# Reading a nanobody interface on a Stappiaceae surface antigen protein, one edit at a time

The target is a surface antigen domain-containing protein from Stappiaceae, and the binder is a nanobody.

Target sequence: MLFLLTTLLSACTEVTSQVDLGDGLTEGGSSLGSSDRSIAKKNLQHALEKSLSGNAMRWQNPASGASGSVTPLRTWKTAQGTYCRAYLERITFSSGKSLSREGIACRTSSAVWLSA

Starting nanobody: QVQLVESGGGVVQPGRSLRLSCAASGSITRIINMGWYRQAPGKQRELVASILSVGRITNYADSVKGRFTISRDNSKNTMYLQMNSLKPEDTAVYYCYAELPILRGGSISGLGKYWGQGTQVTVSS

Predicted complex (target, then binder):
């Protein structure tokens, strides 16, 4: 599992983003339309809340041709009881360009996962 | 290897203020959670304040709410504890604590937990 993910990250794609959240997570939204972003955001929330580590949750937007997936990798509980997950996100933009990246998100008390 | 180094402790009179600093160094990845714990003589170590990077969510012990403020300076990998209106019961060794990912082969393999060596705060009446 770890070797496959590492290999895919190094070999897949590179997307230069103009937006950096300052925590090392690169947003791929420079090519996504608003409906794509809405679908991807809902998919991310659902994957982090419901998917077991290693199980990808996929989405597709037929109107645009964009698609993606989120695979939770690891789950931790902070000392104060907050759950955090590492995940692999893959996006294929409507342009045909693709990217893969690892992210970390943590679950708030309202069951919303926020990027770290 | 990650190291946490506290500073800013000392002896102060009741009602005065101190500012503790915790500098993180070494192979720093993205810090997920940071906090201050304290241990008074004969007592168990207790949480004083914490800050979760996501949403900048803070948590405080009831005994310090309104008097202590935790903050972070991400540009310096440094966390602060501003301690105002100090009381004799705040006397303790204060420990910095951090949680951040462990990397293995370039991928996230787990959550590392790190402690500083502590800094003494003494509030003498």
């Amino acid at each position: 599992m770890l070797f496959l993910l590492t290999t895919l990250l190094s070999a897949c794609t590179e997307v230069t983003s103009q937006v950096d959240l300052g925590d090392g997570l690169t947003e791929g939204g420079s090519s996504l339309g608003s409906s794509d972003r809405s679908i991807a955001k809902k998919n991310l929330q659902h994957a982090l809340e419901k998917s077991l580590s290693g199980n990808a949750m996929r989405w597709q937007n037929p109107a645009s041709g964009a698609s993606g997936s989120v695979t939770p990798l690891r789950t931790w509980k902070t000392a104060q009881g907050t759950y955090c997950r590492a995940y692999l996100e893959r996006i294929t933009f409507s342009s045909g360009k693709s990217l893969s990246r690892e992210g970390i998100a943590c679950r708030t008390s309202s069951a919303v996962w926020l990027s770290a | 290897q990650v190291q946490l180094v506290e500073s800013g402790g000392g002896v102060v009179q009741p009602g005065r203020s101190l500012r503790l600093s915790c500098a993180a160094s070494g192979s720093i990845t993205r810090i997920i959670n940071m906090g201050w714990y304290r241990q008074a003589p004969g007592k168990q170590r207790e949480l004083v304040a914490s800050i979760l990077s996501v949403g900048r969510i803070t948590n405080y012990a009831d005994s310090v709410k309104g008097r202590f403020t935790i903050s972070r300076d991400n540009s310096k990998n440094t966390m602060y504890l501003q301690m105002n209106s100090l009381k004799p019961e705040d006397t303790a060794v204060y420990y910095c604590y951090a949680e951040l990912p462990i990397l293995r082969g370039g991928s996230i393999s787990g959550l590392g937990k790190y402690w500083g060596q502590g800094t003494q705060v003494t509030v003498s009446s």

Every structure and outcome below is a structure prediction model's opinion of the interface, not a laboratory measurement. Residues are numbered straight along each chain as shown.

## 1. S107->H

In the starting design, binder residue S107 sits in CDR3, the third of the nanobody's three binding loops. Its side chain hydrogen-bonds to the target's E102. What happens when this small residue becomes histidine, which is larger and carries a ring?

Result: The variant is expected to be a stronger binder, and it becomes the best design so far. H107 keeps the hydrogen bond to target E102 and now also rests against that residue, while the whole pose shifts somewhat. Histidine's extra size probably lets it cover more of the glutamate than serine could.

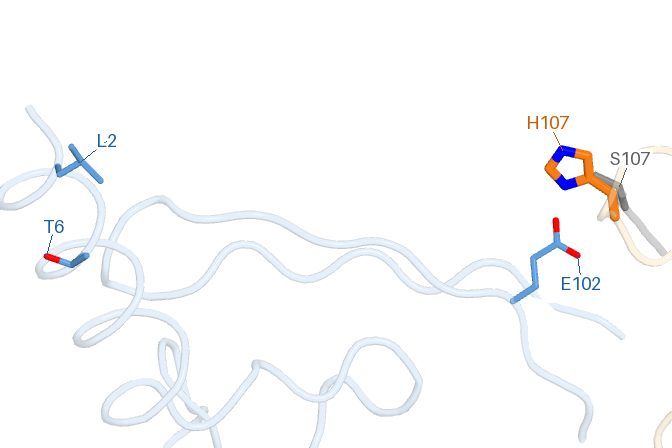
Close-up of S107->H near target residues L2, T6 and E102, with the old side chain in gray, the new one in orange and the target's residues in blue. Here and below, any dashes link polar atoms that lie close in one sampled model; only those that persist from model to model count as bonds in the text.

## 2. L52->Y/Y97->F/I108->S

Three binder residues change together. In CDR2, L52 lies against target T82. In CDR3, Y97 lies against target A79, and I108 nestles against A86 and I104 while its backbone hydrogen-bonds to E102. Can the interface absorb a larger ring at 52, the loss of a hydroxyl at 97 and a small polar residue at 108?

Result: Predicted binding is much weaker, so the best design so far stays as it was. The model finds no placement it trusts, which leaves no new contacts to read. Serine offers little greasy surface to A86 and I104, which may contribute, but the three edits cannot be separated.

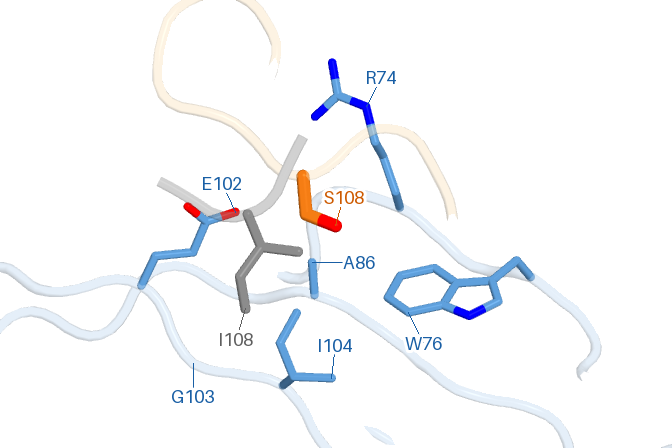
Close-up of I108->S, with target residues R74, W76, A86, E102, G103 and I104.

## 3. I32->A/E99->D/H107->F

In CDR1, binder I32 packs against target I104. In CDR3, the side chain of E99 touches T78 and hydrogen-bonds to the backbone of A79, while H107 holds E102. Here I32 is trimmed, E99 is shortened with its charge kept, and H107 is swapped for a purely greasy ring. How much of the interface survives?

Result: The predicted effect is strongly negative, and the variant is set aside. No reliable pose emerges. Phenylalanine cannot hydrogen-bond to E102 through its side chain, a plausible part of the loss, though either of the other edits could matter as much.

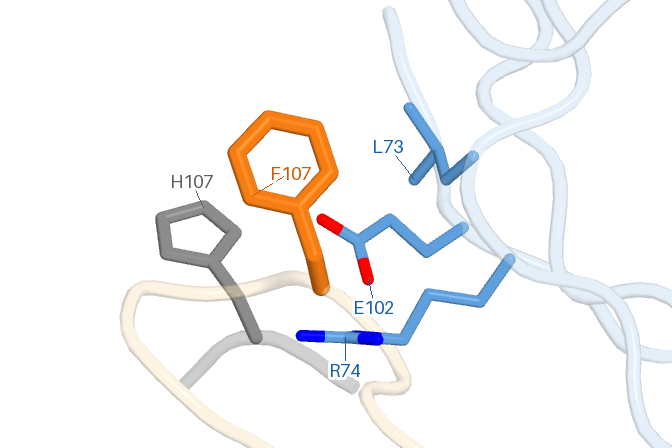
Close-up of H107->F, laid onto the earlier design's pose, with target residues L73, R74 and E102.

## 4. G55->L

Binder G55, in CDR2, makes only marginal contact with target L114. Leucine would add a greasy side chain near a greasy neighbor. Does filling this space help?

Result: The variant is a poorer predicted binder, and G55 stays. L55 does gain contacts, with target C106, T108 and L114, but N33, elsewhere in the binder, loses its packing on T78. One reading is that the added bulk disturbs the fit around it; the new contacts alone would not have suggested a loss.

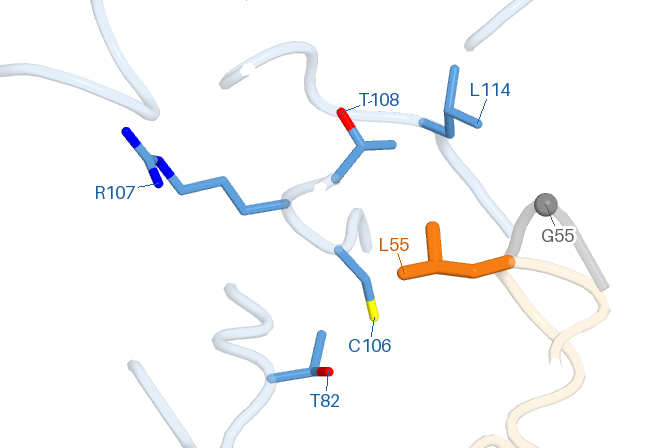
Close-up of G55->L, with target residues T82, C106, R107, T108 and L114.

## 5. I32->Y/V54->I/G55->N

The binder's I32 packs against target I104, V54 in CDR2 packs against C106, L114 and A116, and G55 grazes L114. All three now receive larger side chains. Is there room for them?

Result: The modelled interaction gets much weaker, and the best design so far is unchanged. The binder's placement becomes too uncertain to interpret. Crowding is a reasonable suspicion, since every edit adds size, but nothing here shows which one is responsible.

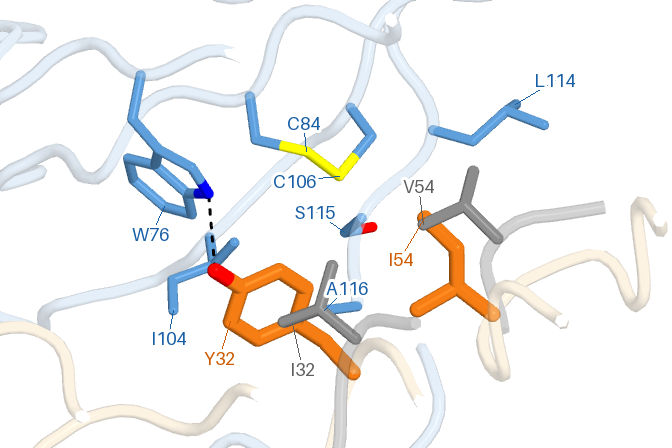
Close-up of V54->I and I32->Y, with target residues W76, C84, I104, C106, L114, S115 and A116.

## 6. I32->W/Y97->W/S109->E

Binder I32 still packs against target I104, and Y97 against A79. S109, in CDR3, uses its backbone to hydrogen-bond to R74. The variant brings in two tryptophans and places a negative charge near the positively charged R74. Do bigger rings and an opposite charge pay off?

Result: This is expected to be a much weaker binder, and none of its edits is kept. The model again fails to commit to a pose. Tryptophan is far bulkier than isoleucine and may not fit at 32, but the trio hides the individual effects.

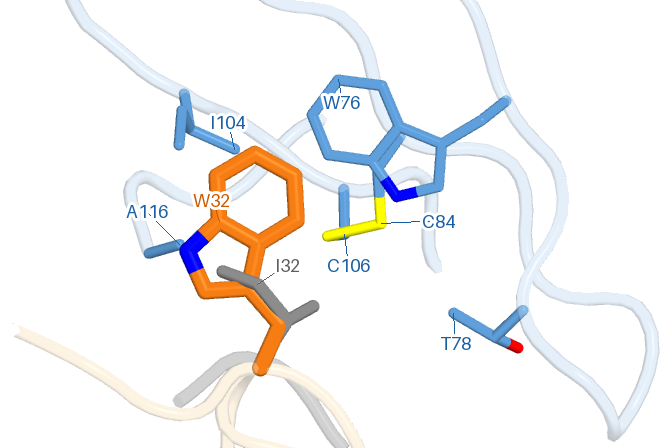
Close-up of I32->W, laid onto the earlier design's pose, with target residues W76, T78, C84, I104, C106 and A116.

## 7. N33->L

Binder N33, in CDR1, rests against target T78 and hydrogen-bonds to Q80. Leucine is similar in size but cannot make that hydrogen bond. Is the exchange worth it?

Result: The predicted effect is positive, and L33 is carried forward in the new best design so far. L33 packs against target A79 and Q80. Nearby, S50 now hydrogen-bonds to Q80 through both backbone and side chain, and I57 does so through its backbone, while Y97 gives up its packing on A79. Leucine's greasy surface probably suits A79, and other binder residues take over the polar contact with Q80.

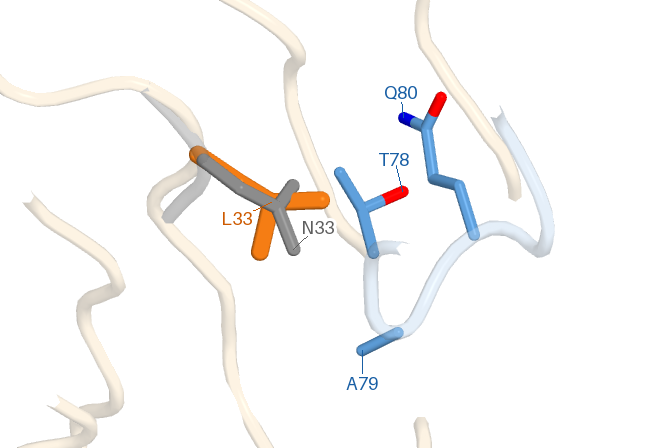
Close-up of N33->L, with the old binder laid onto the new pose and target residues T78, A79 and Q80.

## 8. L52->N

Binder L52 packs against target T82. Asparagine is about the same size but polar. Can it take leucine's place?

Result: Predicted binding is much weaker, so L52 remains for now. No dependable pose is found. Asparagine gives up leucine's greasy surface, perhaps without finding a polar partner to make up for it.

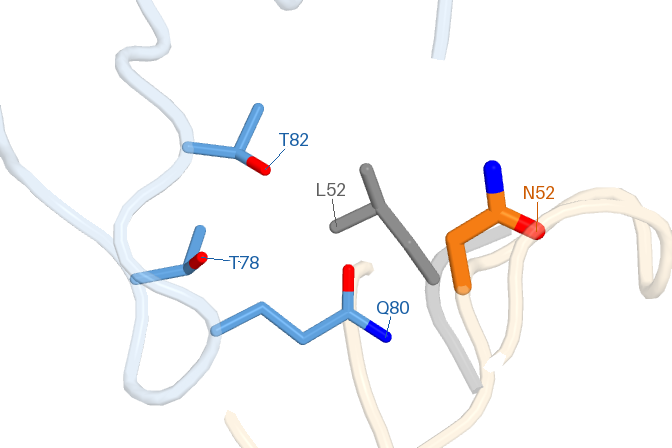
Close-up of L52->N, laid onto the earlier design's pose, with target residues T78, Q80 and T82.

## 9. H107->T

H107 both hydrogen-bonds to target E102 and packs against it. Threonine is smaller but still has a hydroxyl that could hydrogen-bond. Is that enough?

Result: The modelled interaction gets much weaker, and H107 stays. The model loses confidence in where the binder sits. Threonine has less surface to lay against E102, but that does not fully explain so large a drop, since serine, smaller still, was tolerated in the starting design.

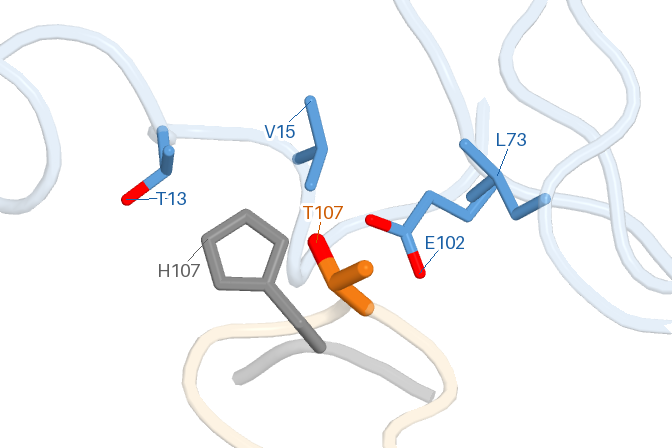
Close-up of H107->T, laid onto the earlier design's pose, with target residues T13, V15, L73 and E102.

## 10. S53->V/H107->P/S109->G

Binder S53, in CDR2, only grazes target A116. H107 holds E102, and the backbone of S109 hydrogen-bonds to R74. What follows when these become valine, proline and glycine?

Result: The variant is a poorer predicted binder, and the best design so far stands. V53 has no lasting contact, P107 and G109 merely brush E102 and R74, and V54 loses its packing on C106. Proline's side chain cannot hydrogen-bond to E102, which likely costs something, although the edits arrive together.

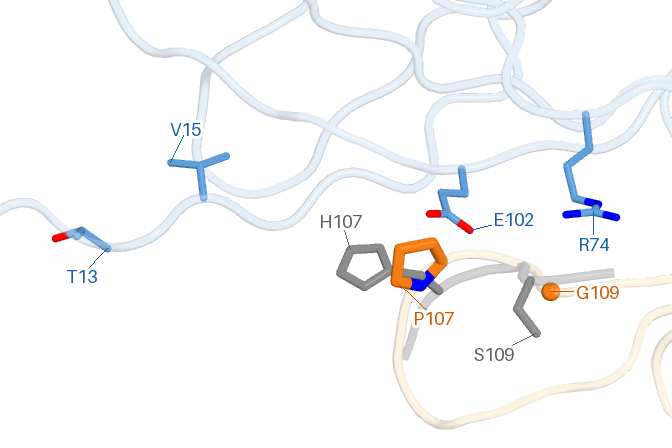
Close-up of H107->P and S109->G, with target residues T13, V15, R74 and E102.

## 11. L52->Q/I57->R/L100->I

L52 packs against target T82, and I57, also in CDR2, hydrogen-bonds to Q80 through its backbone. L100, in CDR3, has no lasting contact with the target. The edits place a longer polar chain at 52, a long positive one at 57 and a close relative of leucine at 100. Do they work as a set?

Result: The variant is expected to be a stronger binder, and all three edits are carried forward. Q52 hydrogen-bonds to target T78 and T82 and packs against T78, Q80 and T82. R57 keeps the backbone bond and adds packing on Q80, while I100 still touches nothing. In exchange, R30 lets go of A116 and I32 of I104. Glutamine is longer than asparagine, which may help it find polar partners here, but the gain belongs to the set.

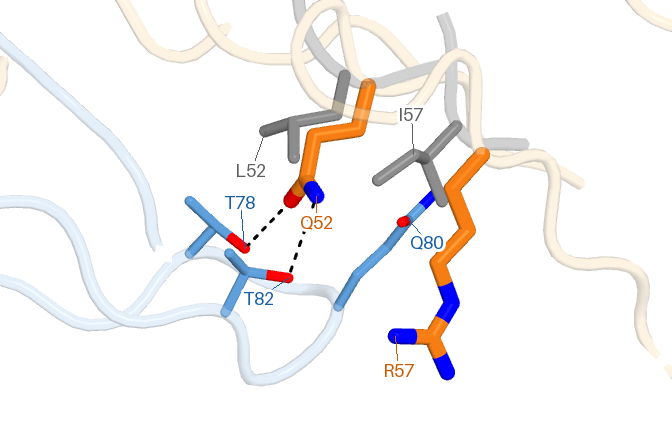
Close-up of L52->Q and I57->R, with target residues T78, Q80 and T82.

## 12. S50->D/I51->V/T58->V

All three positions are in CDR2. S50 hydrogen-bonds to target Q80 through backbone and side chain, while I51 and T58 only graze Q80. The variant adds a negative charge at 50 and valines at the other two. Does the grip on Q80 hold?

Result: The predicted effect is strongly negative, and the edits are dropped. D50 still hydrogen-bonds to Q80 and packs against it, but the backbone bond is gone and the pose shifts. L33 loses A79, Q52 loses its packing on T78 and T82, and the two valines have no lasting contact. Aspartate's added size and charge may upset a snug spot, though its partners could share the blame.

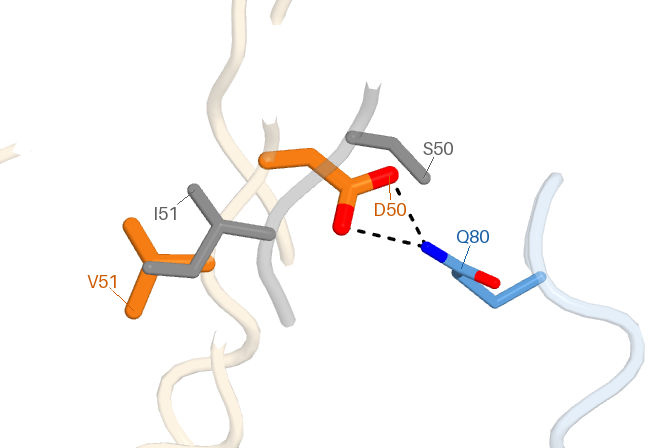
Close-up of S50->D and I51->V, with target residue Q80.

## 13. I51->N/H107->M/L111->Y

Binder I51 grazes target Q80, H107 bonds to and packs on E102, and L111, in CDR3, packs against W76. Asparagine, methionine and tyrosine replace them. Does a ring facing W76 make up for what changes at 107?

Result: Predicted binding is weaker, so the best design so far keeps its place. Y111 packs on W76 and gains a hydrogen bond to it, and I108 adds packing on E102. M107 still packs on E102 but has lost the hydrogen bond, which methionine's side chain is poorly suited to make. That loss may outweigh the gains.

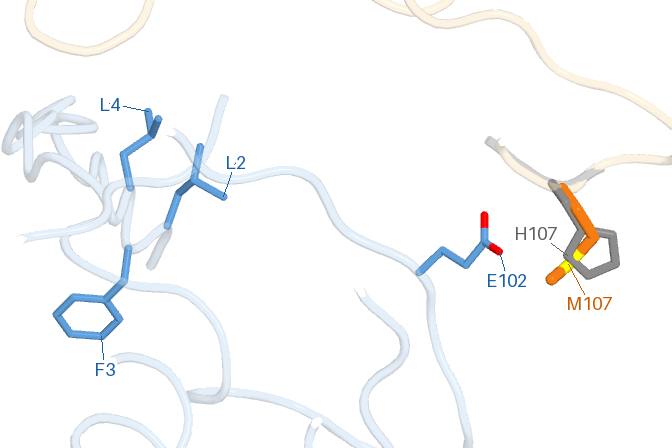
Close-up of H107->M, with target residues L2, F3, L4 and E102.

## 14. T58->L/Y97->I/H107->V

Binder T58 and Y97 touch target Q80 and A79 only lightly, while H107 holds E102 firmly. All three become greasy, nonaromatic residues. Is the interface better off with them?

Result: This is a much poorer predicted binder, and H107 stays once more. V107 only brushes L73 and E102, L58 and I97 find no stable contact, the pose shifts, and R57 loses its packing on Q80. Valine cannot offer a charged glutamate a hydrogen bond, a likely part of the problem.

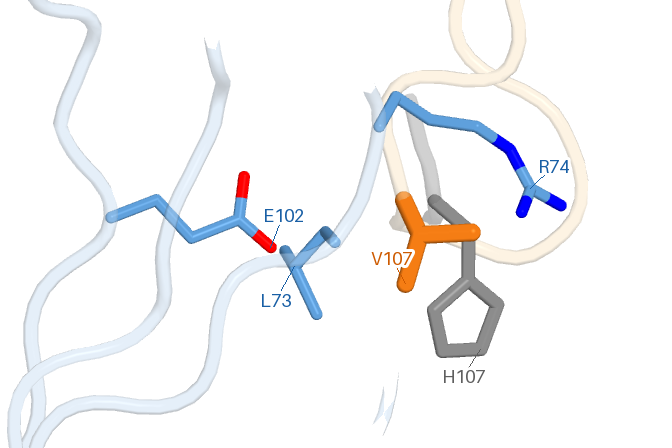
Close-up of H107->V, with the old binder laid onto the new pose and target residues L73, R74 and E102.

## 15. L33->F/G106->Y/L111->T

Binder L33 packs against target A79 and Q80, and L111 against W76. G106, in CDR3, has no lasting contact. Can a ring at 33 and another at 106 offset a smaller, more polar residue at 111?

Result: The modelled interaction gets much weaker, and nothing is carried forward. The predicted pose is not trustworthy. Threonine offers W76 less greasy surface than leucine, one possible cause among three.

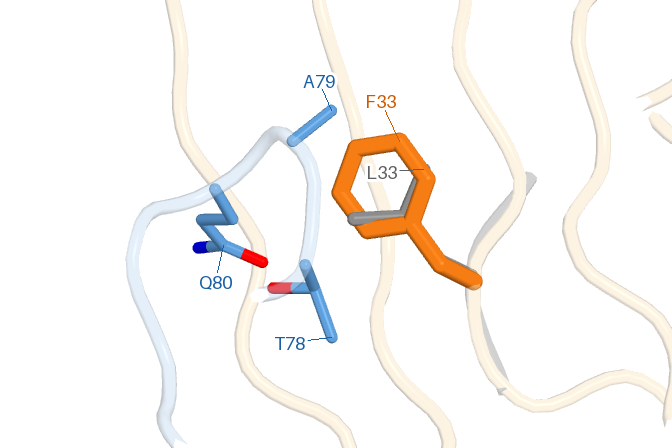
Close-up of L33->F, with target residues T78, A79 and Q80.

## 16. S50->Y/G106->M/G110->F

S50 makes its two hydrogen bonds to target Q80, G106 has no lasting contact, and G110, in CDR3, lightly touches R74 and W76. Each small residue becomes a large one. Does the added surface find a home?

Result: Predicted binding is much weaker, and the best design so far is unchanged. The model cannot place the binder with confidence. Bulk in tight spaces is the simplest suspicion, without pointing to one position.

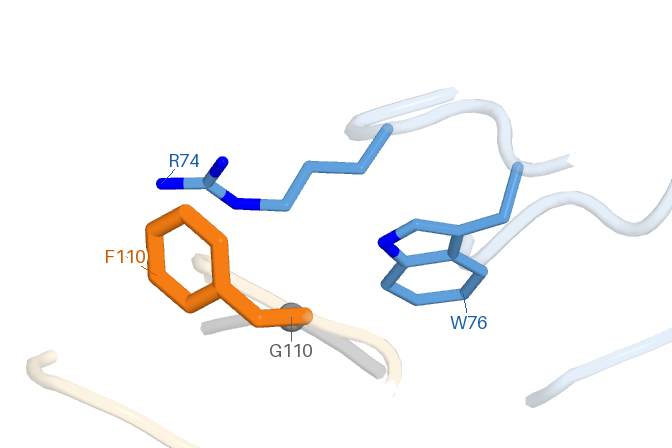
Close-up of G110->F, laid onto the earlier design's pose, with target residues R74 and W76.

## 17. E99->I

The side chain of binder E99 packs against target T78 and hydrogen-bonds to the backbone of A79. Isoleucine is greasy and uncharged. Can packing alone do this job?

Result: The variant is expected to be a much weaker binder, and E99 remains. No convincing pose survives. Isoleucine's side chain cannot make the hydrogen bond to A79's backbone, which probably matters a great deal here.

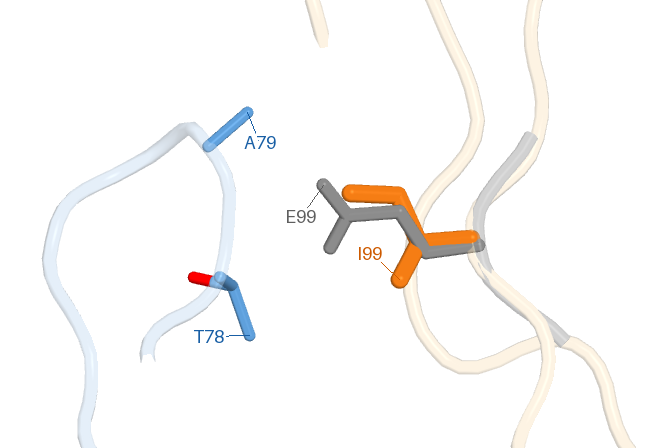
Close-up of E99->I, laid onto the earlier design's pose, with target residues T78 and A79.

## The final design

The overall best is the variant from trial 11, which carries S107->H, N33->L, L52->Q, I57->R and L100->I. It is predicted to bind far better than the starting design, with moderate confidence in its interface.

Final nanobody: QVQLVESGGGVVQPGRSLRLSCAASGSITRIILMGWYRQAPGKQRELVASIQSVGRRTNYADSVKGRFTISRDNSKNTMYLQMNSLKPEDTAVYYCYAEIPILRGGHISGLGKYWGQGTQVTVSS

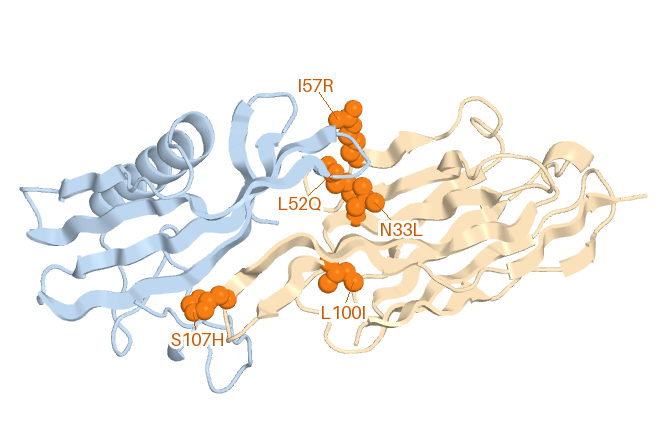
The whole final complex, with the target in pale blue, the binder in pale orange and the side chains that differ from the start as orange spheres.

## What this target wants from a binder

The predictions favor a binder that surrounds target Q80. L33 supplies greasy packing there and on A79, S50 and R57 supply hydrogen bonds, and Q52 links Q80's surroundings to T78 and T82. Leucine at 33 is well supported, because it was tested alone. At 52, asparagine alone is predicted to do badly, while glutamine does well only as part of a set, so its own share is unknown. Position 50 seems to prefer a small residue, although aspartate and tyrosine were tried only in company.

At the other end of the site, E102 favors histidine at 107, which pairs a hydrogen bond with packing. Threonine alone fares much worse, and the sets containing phenylalanine, proline, methionine or valine all lose ground. At 99, the predictions favor glutamate, which reaches A79's backbone; isoleucine alone is strongly disfavored, and aspartate appears only in a losing set.

Greasy residues look sensible at 108, facing A86 and I104, and at 111, against W76, but the evidence comes from mixed sets. Glycine at 55 is worth keeping, since leucine there lowers predicted binding despite its added contacts. That is the broader caution: avoid adding bulk just to touch more of the target, and avoid giving up the polar contacts to E102 and A79's backbone.